Side chains at the interface of a minibinder

Our target is a DUF6508 domain-containing protein from Frigoribacterium.

Target sequence: MDDRETDDRILKALAAVTGEQRRALEQARDAVAPREASFGEWHGGQRGANGQIRMPWATSGPELTLAVEAAEAAGLLVPFPWTTWERGRAYLSDPATWPGMTPVDGVKTFVTALRANRFSEGVLLEAADDGVLHRALEAVLEGCPDLA

Starting minibinder sequence: LFRRIRRVLPGVSDEELREYGWFADRVIKHLRKFMHEELVVFVIDGVDADLAEFLYLVLQDHYPDYTVTLELEGNEATFTFRRKRQ

Computed backbone of the complex, before any changes:
């Protein structure tokens, strides 16, 4: 799928967000606002008694469920080739990129974190704990209609 | 490296290999803090033979200063990294 075609589909989805859907997205953004406590629970990653280290994995808390449900209900879980989208790696790893995040990139970053989480349990939690999930939802809301 | 992995894993689609690549990046991220040690034993659950072989090839390439061995028992992959002698 052409990058322009993908972006146009996302822009249409953003424009179609209703007032009720916008309120749910605002609730989700606020729910994942940066805080000291993690939005979930990490398992593994420490050296065990036998000297072995187990790959860390995560379970997500209720704020992440809320955010995924809000994005899904708003029609924002738009399929695209996230595995080849280079800016997504930068957004997830480098906060210096966040001020430039557009509404379309906010949707793409959210979907990237969600889809990658299927294959590496912890990507979505890390995105939330790092603050990029909150930033992505901020960017998404900037692209939604203000008035219902 | 990608072309060589494709020949070793012909039954894995290009999209699956790219997804494996995302997972390999996560593995390397979590290994980073230990990869100054002489011996590292790293265990990953839920790994089938294709993903284990992919990881083995990628980790060997990424850590040329280590001898990397893989032991797969069921869906549990154990990677042993032993620093090569100078």
């Amino acid at each position: 799928m052409d990058d322009r075609e993908t972006d146009d589909r996302i822009l249409k989805a953003l424009a179609a967000v209703t007032g009720e859907q916008r309120r749910a997205l605002e609730q989700a953004r606020d729910a994942v606002a940066p805080r000291e406590a993690s939005f979930g629970e990490w398992h593994g990653g420490q050296r065990g008694a036998n000297g072995q280290i187990r790959m860390p994995w995560a379970t997500s808390g209720p704020e992440l469920t809320l955010a995924v449900e809000a994005a899904e209900a708003a029609g924002l879980l738009v399929p695209f080739p996230w595995t080849t989208w280079e800016r997504g790696r930068a957004y997830l790893s480098d906060p210096a990129t966040w001020p430039g995040m557009t509404p379309v990139d906010g949707v793409k970053t959210f979907v990237t974190a969600l889809r990658a989480n299927r294959f590496s349990e912890g990507v979505l939690l890390e995105a939330a704990d790092d603050g990029v999930l909150h930033r992505a939802l901020e960017a998404v809301l900037e692209g939604c209609p203000d008035l219902a | 490296l990608f072309r060589r992995i494709r020949r070793v894993l012909p039954g894995v689609s290009d999209e699956e290999l790219r997804e494996y690549g995302w997972f390999a990046d996560r593995v390397i991220k979590h290994l980073r803090k230990f990869m100054h040690e002489e011996l590292v034993v790293f265990v990953i659950d839920g790994v089938d033979a294709d993903l284990a072989e992919f990881l083995y090839l990628v980790l060997q390439d990424h850590y040329p200063d280590y001898t990397v061995t893989l032991e797969l028992e069921g869906n549990e992959a154990t990677f042993t990294f032993r620093r090569k002698r100078q």

Every structure we look at, and every gain, loss or tie in binding, is a computational estimate rather than a measurement.

We begin with W22N, and the resulting design is predicted to bind the target more loosely than the starting one. Trp22, on the binder's second helix, lies against the target's Trp82, Thr83, Arg89, Leu92, Thr112 and Ala116. Asparagine only grazes Trp82 and Thr83. A small polar amide probably cannot cover the surface that the broad indole ring buries, so we keep the tryptophan.

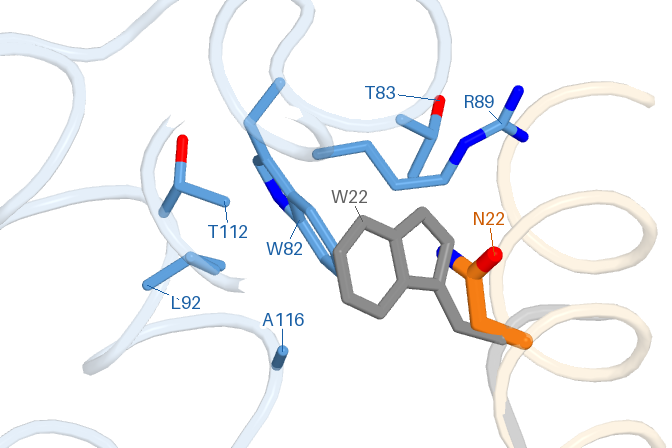
W22N beside target Trp82, Thr83, Arg89, Leu92, Thr112 and Ala116, with the old side chain gray, the new one orange and the target's residues blue. In every panel, a dashed line is a polar contact in that particular model; a bond that most other predictions lack is treated as absent in the text.

Here is the call for E76Y: predicted binding is essentially flat. Glu76, on the binder's third strand, forms a salt bridge with the target's Arg54, whereas tyrosine finds no lasting contact. The binder's Asp45 also pairs with that arginine in the starting design, which may explain why one bridge can be spared. A tie does not displace the best design so far, so Glu76 stays.

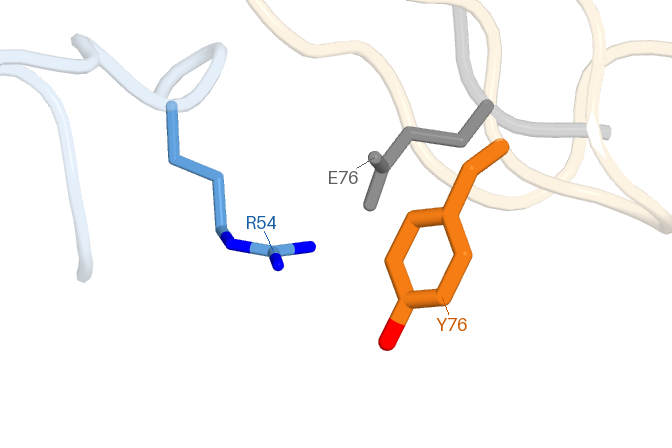
E76Y with target Arg54.

E19Y/R26K leaves us with a much weaker binder in the prediction. Both positions are on the second helix. Tyr19 touches the target's Phe119, as Glu19 did. Lys26 keeps the salt bridge to target Glu126, but gives up arginine's hydrogen bond to Ser120 and its packing against Ser120 and Val123. The binder's Phe23 also loses target Met55. This suggests that charge alone is not enough at position 26, although the tyrosine may share the blame. We keep neither.

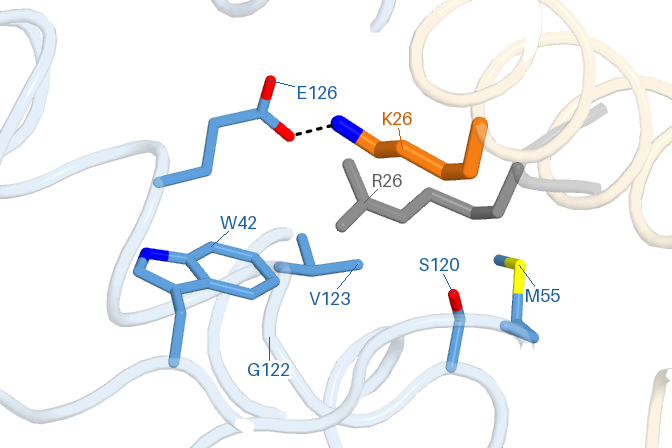
R26K among target Trp42, Met55, Ser120, Gly122, Val123 and Glu126.

As a variant of the best design so far, H30F is predicted to be a stronger binder. His30, further along the same helix, rests on the target's Met55 and Pro56. Phenylalanine keeps both and reaches the target's Gly45 and Ile53 as well. A fully nonpolar ring seems to suit this greasy patch, enough to outweigh a few contacts lost elsewhere, including the salt bridge from binder Lys29 to target Glu126. We carry Phe30 forward.

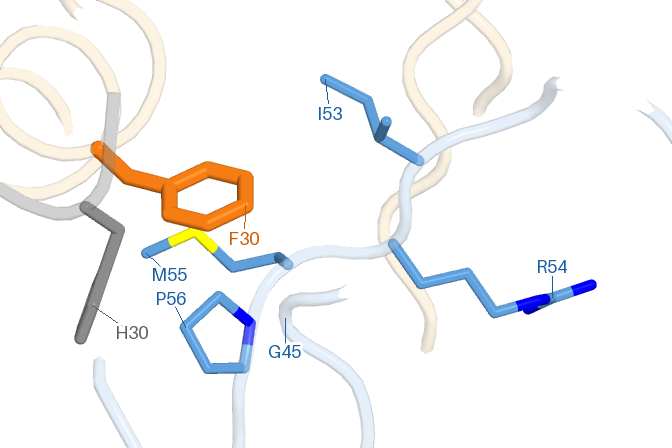
H30F with target Gly45, Ile53, Arg54, Met55 and Pro56.

Note that E19Q/R26W is expected to strengthen the complex. Gln19 holds on to the target's Phe119, though not to Trp82 and Thr83, which Glu19 also touches in the Phe30 design. Trp26 gives up arginine's hydrogen bond and salt bridge, and spreads across the target's Trp42, Met55, Ser120, Gly122, Val123 and Glu126. Meanwhile, the binder's Lys29 regains its bridge to Glu126. A plausible reading is that the ring buries more surface while its neighbor handles the charge, but we cannot divide the credit between the substitutions. Both join Phe30 in the best design so far.

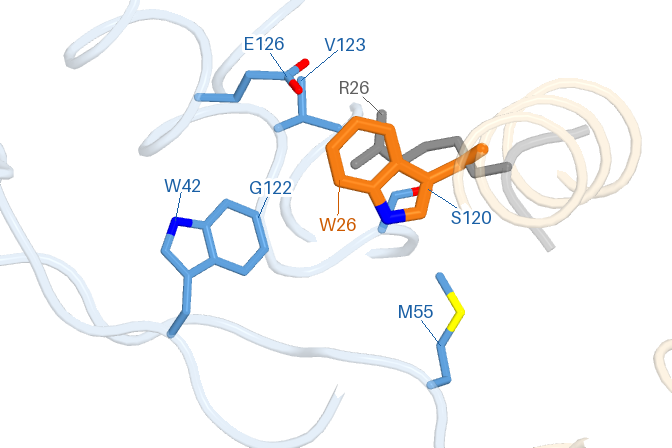
R26W among target Trp42, Met55, Ser120, Gly122, Val123 and Glu126.

Next under evaluation is W22F/F30Q, and this design is modelled as a looser binder than the best so far. Phe22 still meets the target's Trp82, Arg89 and Ala116, but misses Thr83, Leu92 and Thr112. Gln30 retains Met55 and Pro56 and lets go of Gly45 and Ile53. Both patches lose coverage, so either substitution could account for the drop, and we take neither.

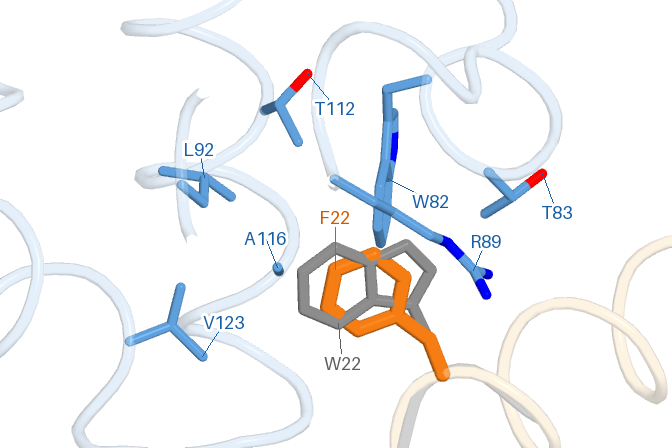
W22F with target Trp82, Thr83, Arg89, Leu92, Thr112, Ala116 and Val123.

For V68T, the call is that computed binding holds level. Position 68 is on the binder's second strand, and neither valine nor the similarly shaped threonine makes a steady contact with the target. The new hydroxyl has no apparent partner across the interface, and Val68 remains.

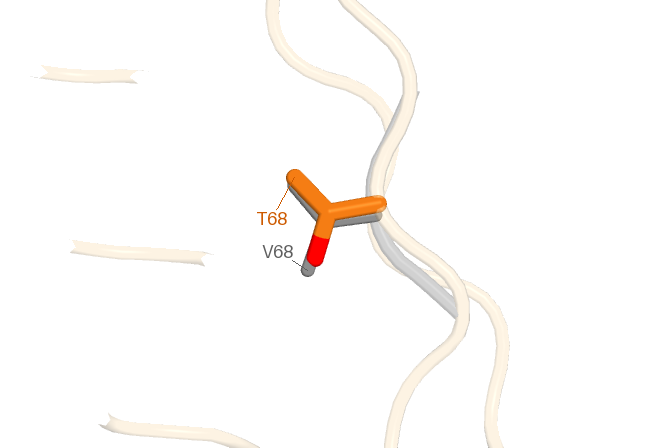
V68T, with no target residue near enough to be drawn.

D48A/Q86S leaves the binder about equally good, according to the prediction. Asp48 is in a loop and Gln86 ends the binder's chain. Neither engages the target before or after substitution, which is probably why shortening them, and removing a charge, makes little difference. We set the pair aside.

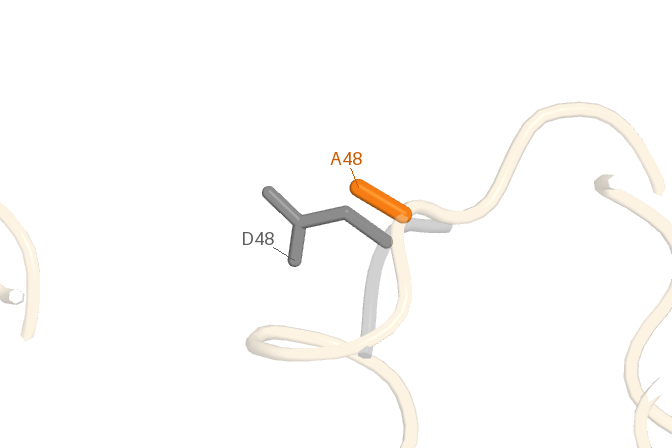
D48A, with no target residue within drawing distance.

As a variant of the best design so far, F23I/F30Y is predicted to bind far more weakly. On the second helix, Phe23 sits against the target's Phe119 and Ser120, and isoleucine keeps only Phe119. Tyr30 makes a hydrogen bond to the backbone of target Gly45 but loses Ile53. The binder's Trp22 also gains a backbone hydrogen bond to Ser120 while losing Thr83. The new hydrogen bonds apparently fail to make up for the disturbed packing, and both phenylalanines stay.

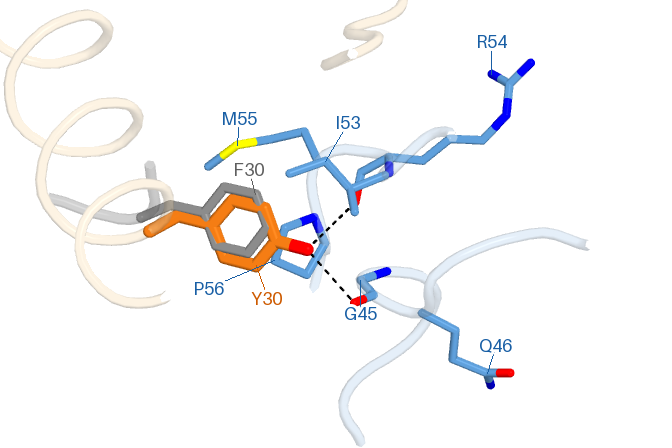
F30Y with target Gly45, Gln46, Ile53, Arg54, Met55 and Pro56.

K29R/I44L, we note, is expected to weaken the complex. Arg29 bridges to the target's Glu126 just as lysine does, and Leu44, on the binder's first strand, touches target Met55 just as isoleucine does. The telling difference may be next door, where binder Val43 loses its backbone hydrogen bond to Met55. Leucine favors strands less than the beta-branched isoleucine and could be loosening the pairing between the two proteins, though the arginine is not ruled out. Neither is adopted.

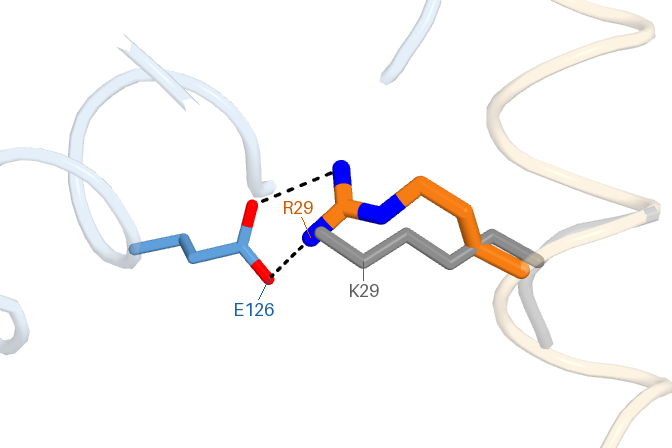
K29R with target Glu126.

Now it is G11F/F42L that we evaluate, and the design is predicted to bind about as tightly as the best so far. Position 11, in a binder loop, has no steady target contact as either glycine or phenylalanine. On the first strand, Leu42 lies against the target's Ile53 and Met55, the same partners Phe42 has. With the contacts preserved, a tie is understandable, and we change nothing.

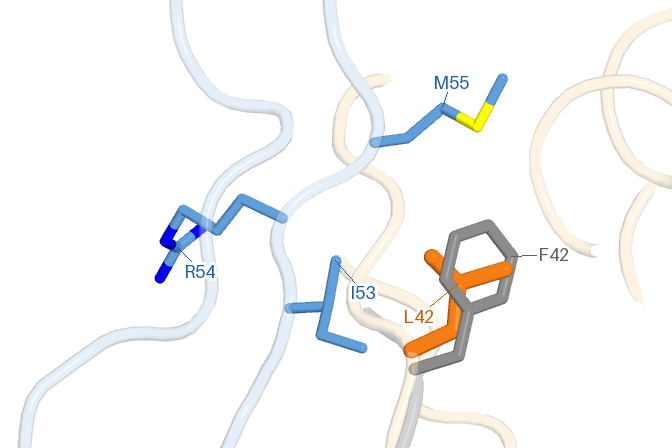
F42L with target Ile53, Arg54 and Met55.

The call on R18S/D25E is flat predicted binding. On the second helix, Arg18 touches the target's Thr83 and Thr84, while serine reaches only Thr83. Glu25 preserves aspartate's salt bridge to target Arg89 and also packs against it, as binder Trp22 loses contact with that arginine. The binder's Glu15 loses a hydrogen bond to Thr83 too. These shifts may be minor or may cancel, and we leave the pair behind.

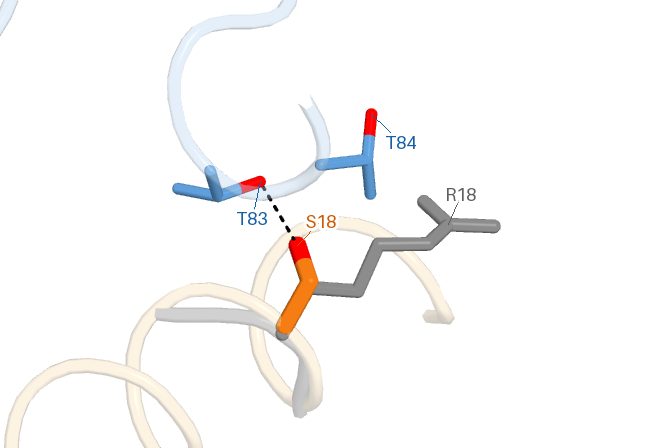
R18S with target Thr83 and Thr84.

F42L on its own leaves an equally good binder in the model. Again leucine takes over phenylalanine's contacts with the target's Ile53 and Met55. With no second substitution to mask an effect, we can infer that a hydrophobic side chain here need not be aromatic. There is no gain, however, so Phe42 stays.

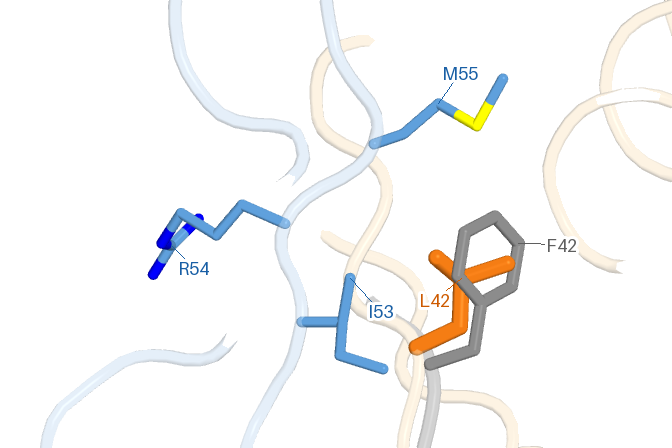
F42L as a single substitution, with target Ile53, Arg54 and Met55.

Set against the best design so far, F34L/D45G is predicted to be an equally effective binder. Leu34, on the second helix, keeps phenylalanine's contact with target Ile53. On the first strand, replacing Asp45 with glycine removes a salt bridge and leaves only a glancing contact with target Arg54. The binder's Phe30 trades the target's Gly45 and Ile53 for Trp42, and its Phe23 picks up Met55. The packing seems able to readjust, and this bridge to Arg54, like the one from Glu76, looks dispensable. Neither substitution goes forward.

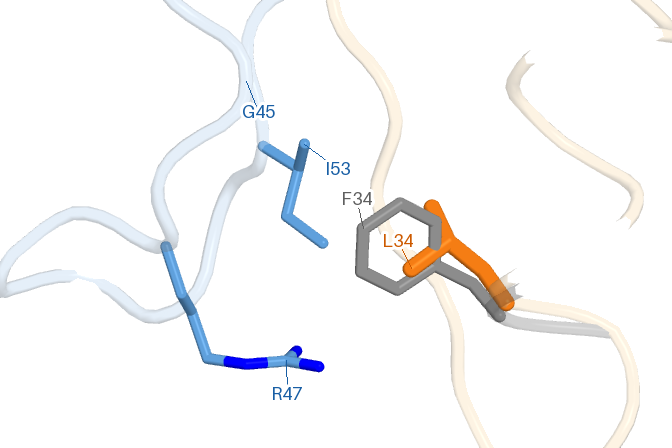
F34L with target Gly45, Arg47 and Ile53.

Take note of E15P/Q19G, which is expected to weaken the complex. Pro15 cannot make glutamate's hydrogen bond to target Thr83, and Gly19 merely brushes Thr83 and Phe119, where glutamine rested on Phe119. That hydrogen bond has already vanished in designs that tied, so it is an unlikely explanation by itself. The lost packing may matter, and both proline and glycine can unsettle a helix, here the one bearing Trp22. We discard the pair.

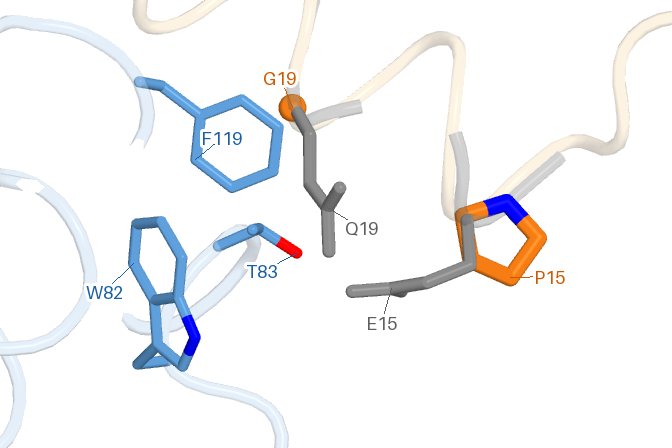
E15P/Q19G with target Trp82, Thr83 and Phe119.

The design under evaluation now is W22Q/F34M, and it is a looser binder by prediction. Gln22 makes a hydrogen bond to target Ser120 but abandons all the tryptophan's packing. Met34 still touches target Ile53, and the binder's Phe23 and Phe30 switch partners just as they do in the tied Leu34 design. Given that, and the result for W22N, the missing indole is the likelier cause. We keep Trp22 and Phe34.

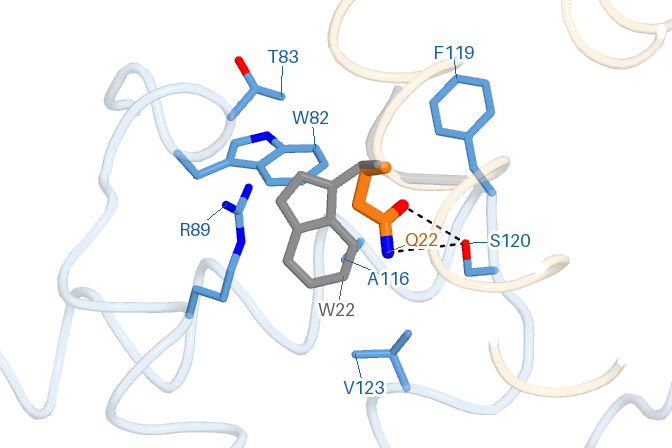
W22Q with target Trp82, Thr83, Arg89, Ala116, Phe119, Ser120 and Val123.

Here is the call for R18L/F34L: modelled binding is about the same. Leu18 covers the target's Thr83 and Thr84 as arginine does, and Leu34 maintains the contact with Ile53. Once more the binder's Phe30 trades Gly45 and Ile53 for Trp42, a shift that accompanies each of these changes at position 34. Neither the charge at 18 nor the ring at 34 appears essential, but the best design so far stands.

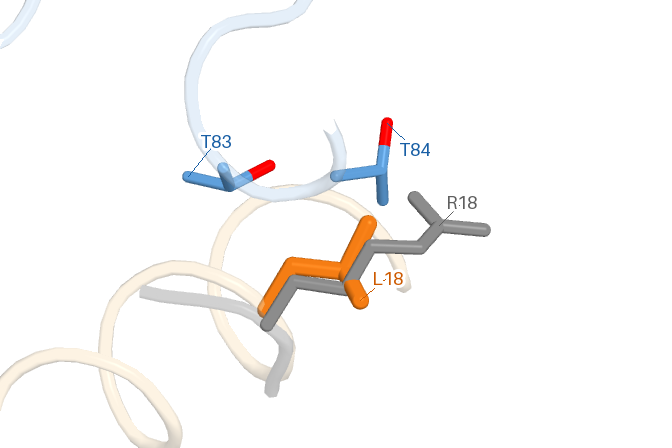
R18L with target Thr83 and Thr84.

R18Y leaves the binder's predicted strength roughly where it is. Tyrosine lies on the same two target threonines, Thr83 and Thr84, and the binder's Glu15 again loses its hydrogen bond to Thr83. Serine, leucine and tyrosine have all appeared here in tied designs, which suggests an undemanding position. Arg18 remains.

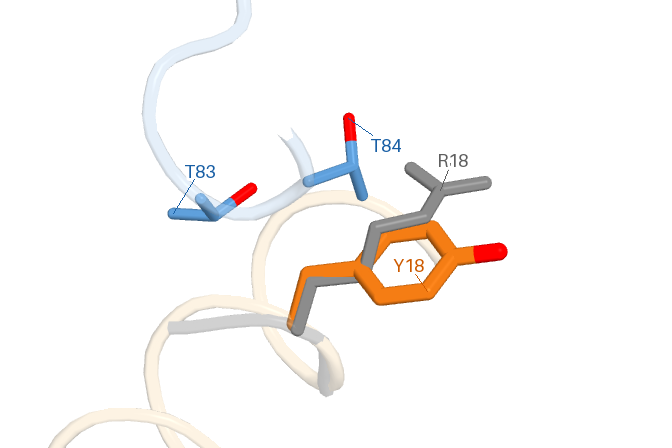
R18Y with target Thr83 and Thr84.

As a single variant of the best design so far, F30Y is predicted to be a weaker binder. Tyrosine keeps phenylalanine's contacts with the target's Gly45, Ile53, Met55 and Pro56, and adds a hydrogen bond to the Gly45 backbone. The contacts alone therefore do not explain the loss. Perhaps taking the hydroxyl out of water costs more than that bond repays. The drop is smaller than for F23I/F30Y, suggesting that Ile23 does additional harm in that pair. We keep Phe30.

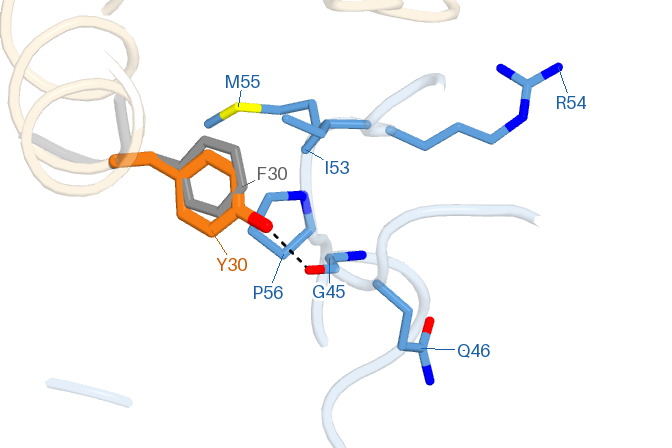
F30Y as a single substitution, with target Gly45, Gln46, Ile53, Arg54, Met55 and Pro56.

That makes the best design overall E19Q/R26W/H30F, which is predicted to bind far better than the starting design, with a confidently modelled interface.

Its sequence is: LFRRIRRVLPGVSDEELRQYGWFADWVIKFLRKFMHEELVVFVIDGVDADLAEFLYLVLQDHYPDYTVTLELEGNEATFTFRRKRQ

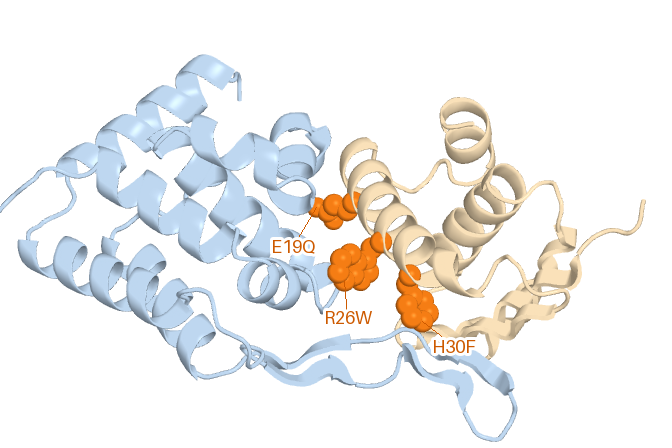
The whole final complex, with the target pale blue, the binder pale orange and the side chains that differ from the start as orange spheres.

So what does this target want? The predictions favor large rings along the binder's second helix. They favor tryptophan at 22, against the target's patch around Trp82, Leu92 and Ala116, and phenylalanine at 30, over Ile53, Met55 and Pro56. They also favor tryptophan at 26, spanning the target's Trp42, Met55 and Val123, with the caveat that it was tried only together with Gln19. Phe23 looks worth keeping, and binder Asp25 and Lys29 supply matching charges for target Arg89 and Glu126.

Beside the helix, the predictions favor preserving the first strand, where binder Val41 and Val43 pair through their backbones with target Ile53 and Met55, and Ile44 packs against Met55. Positions 34 and 42 accept leucine as well as phenylalanine, position 18 is permissive, and either salt bridge to target Arg54 can apparently be spared. What they disfavor is a smaller side chain at 22, a polar group at 30 even when it gains a hydrogen bond, and, on the evidence of paired substitutions, lysine at 26 or helix-breaking residues at 15 and 19.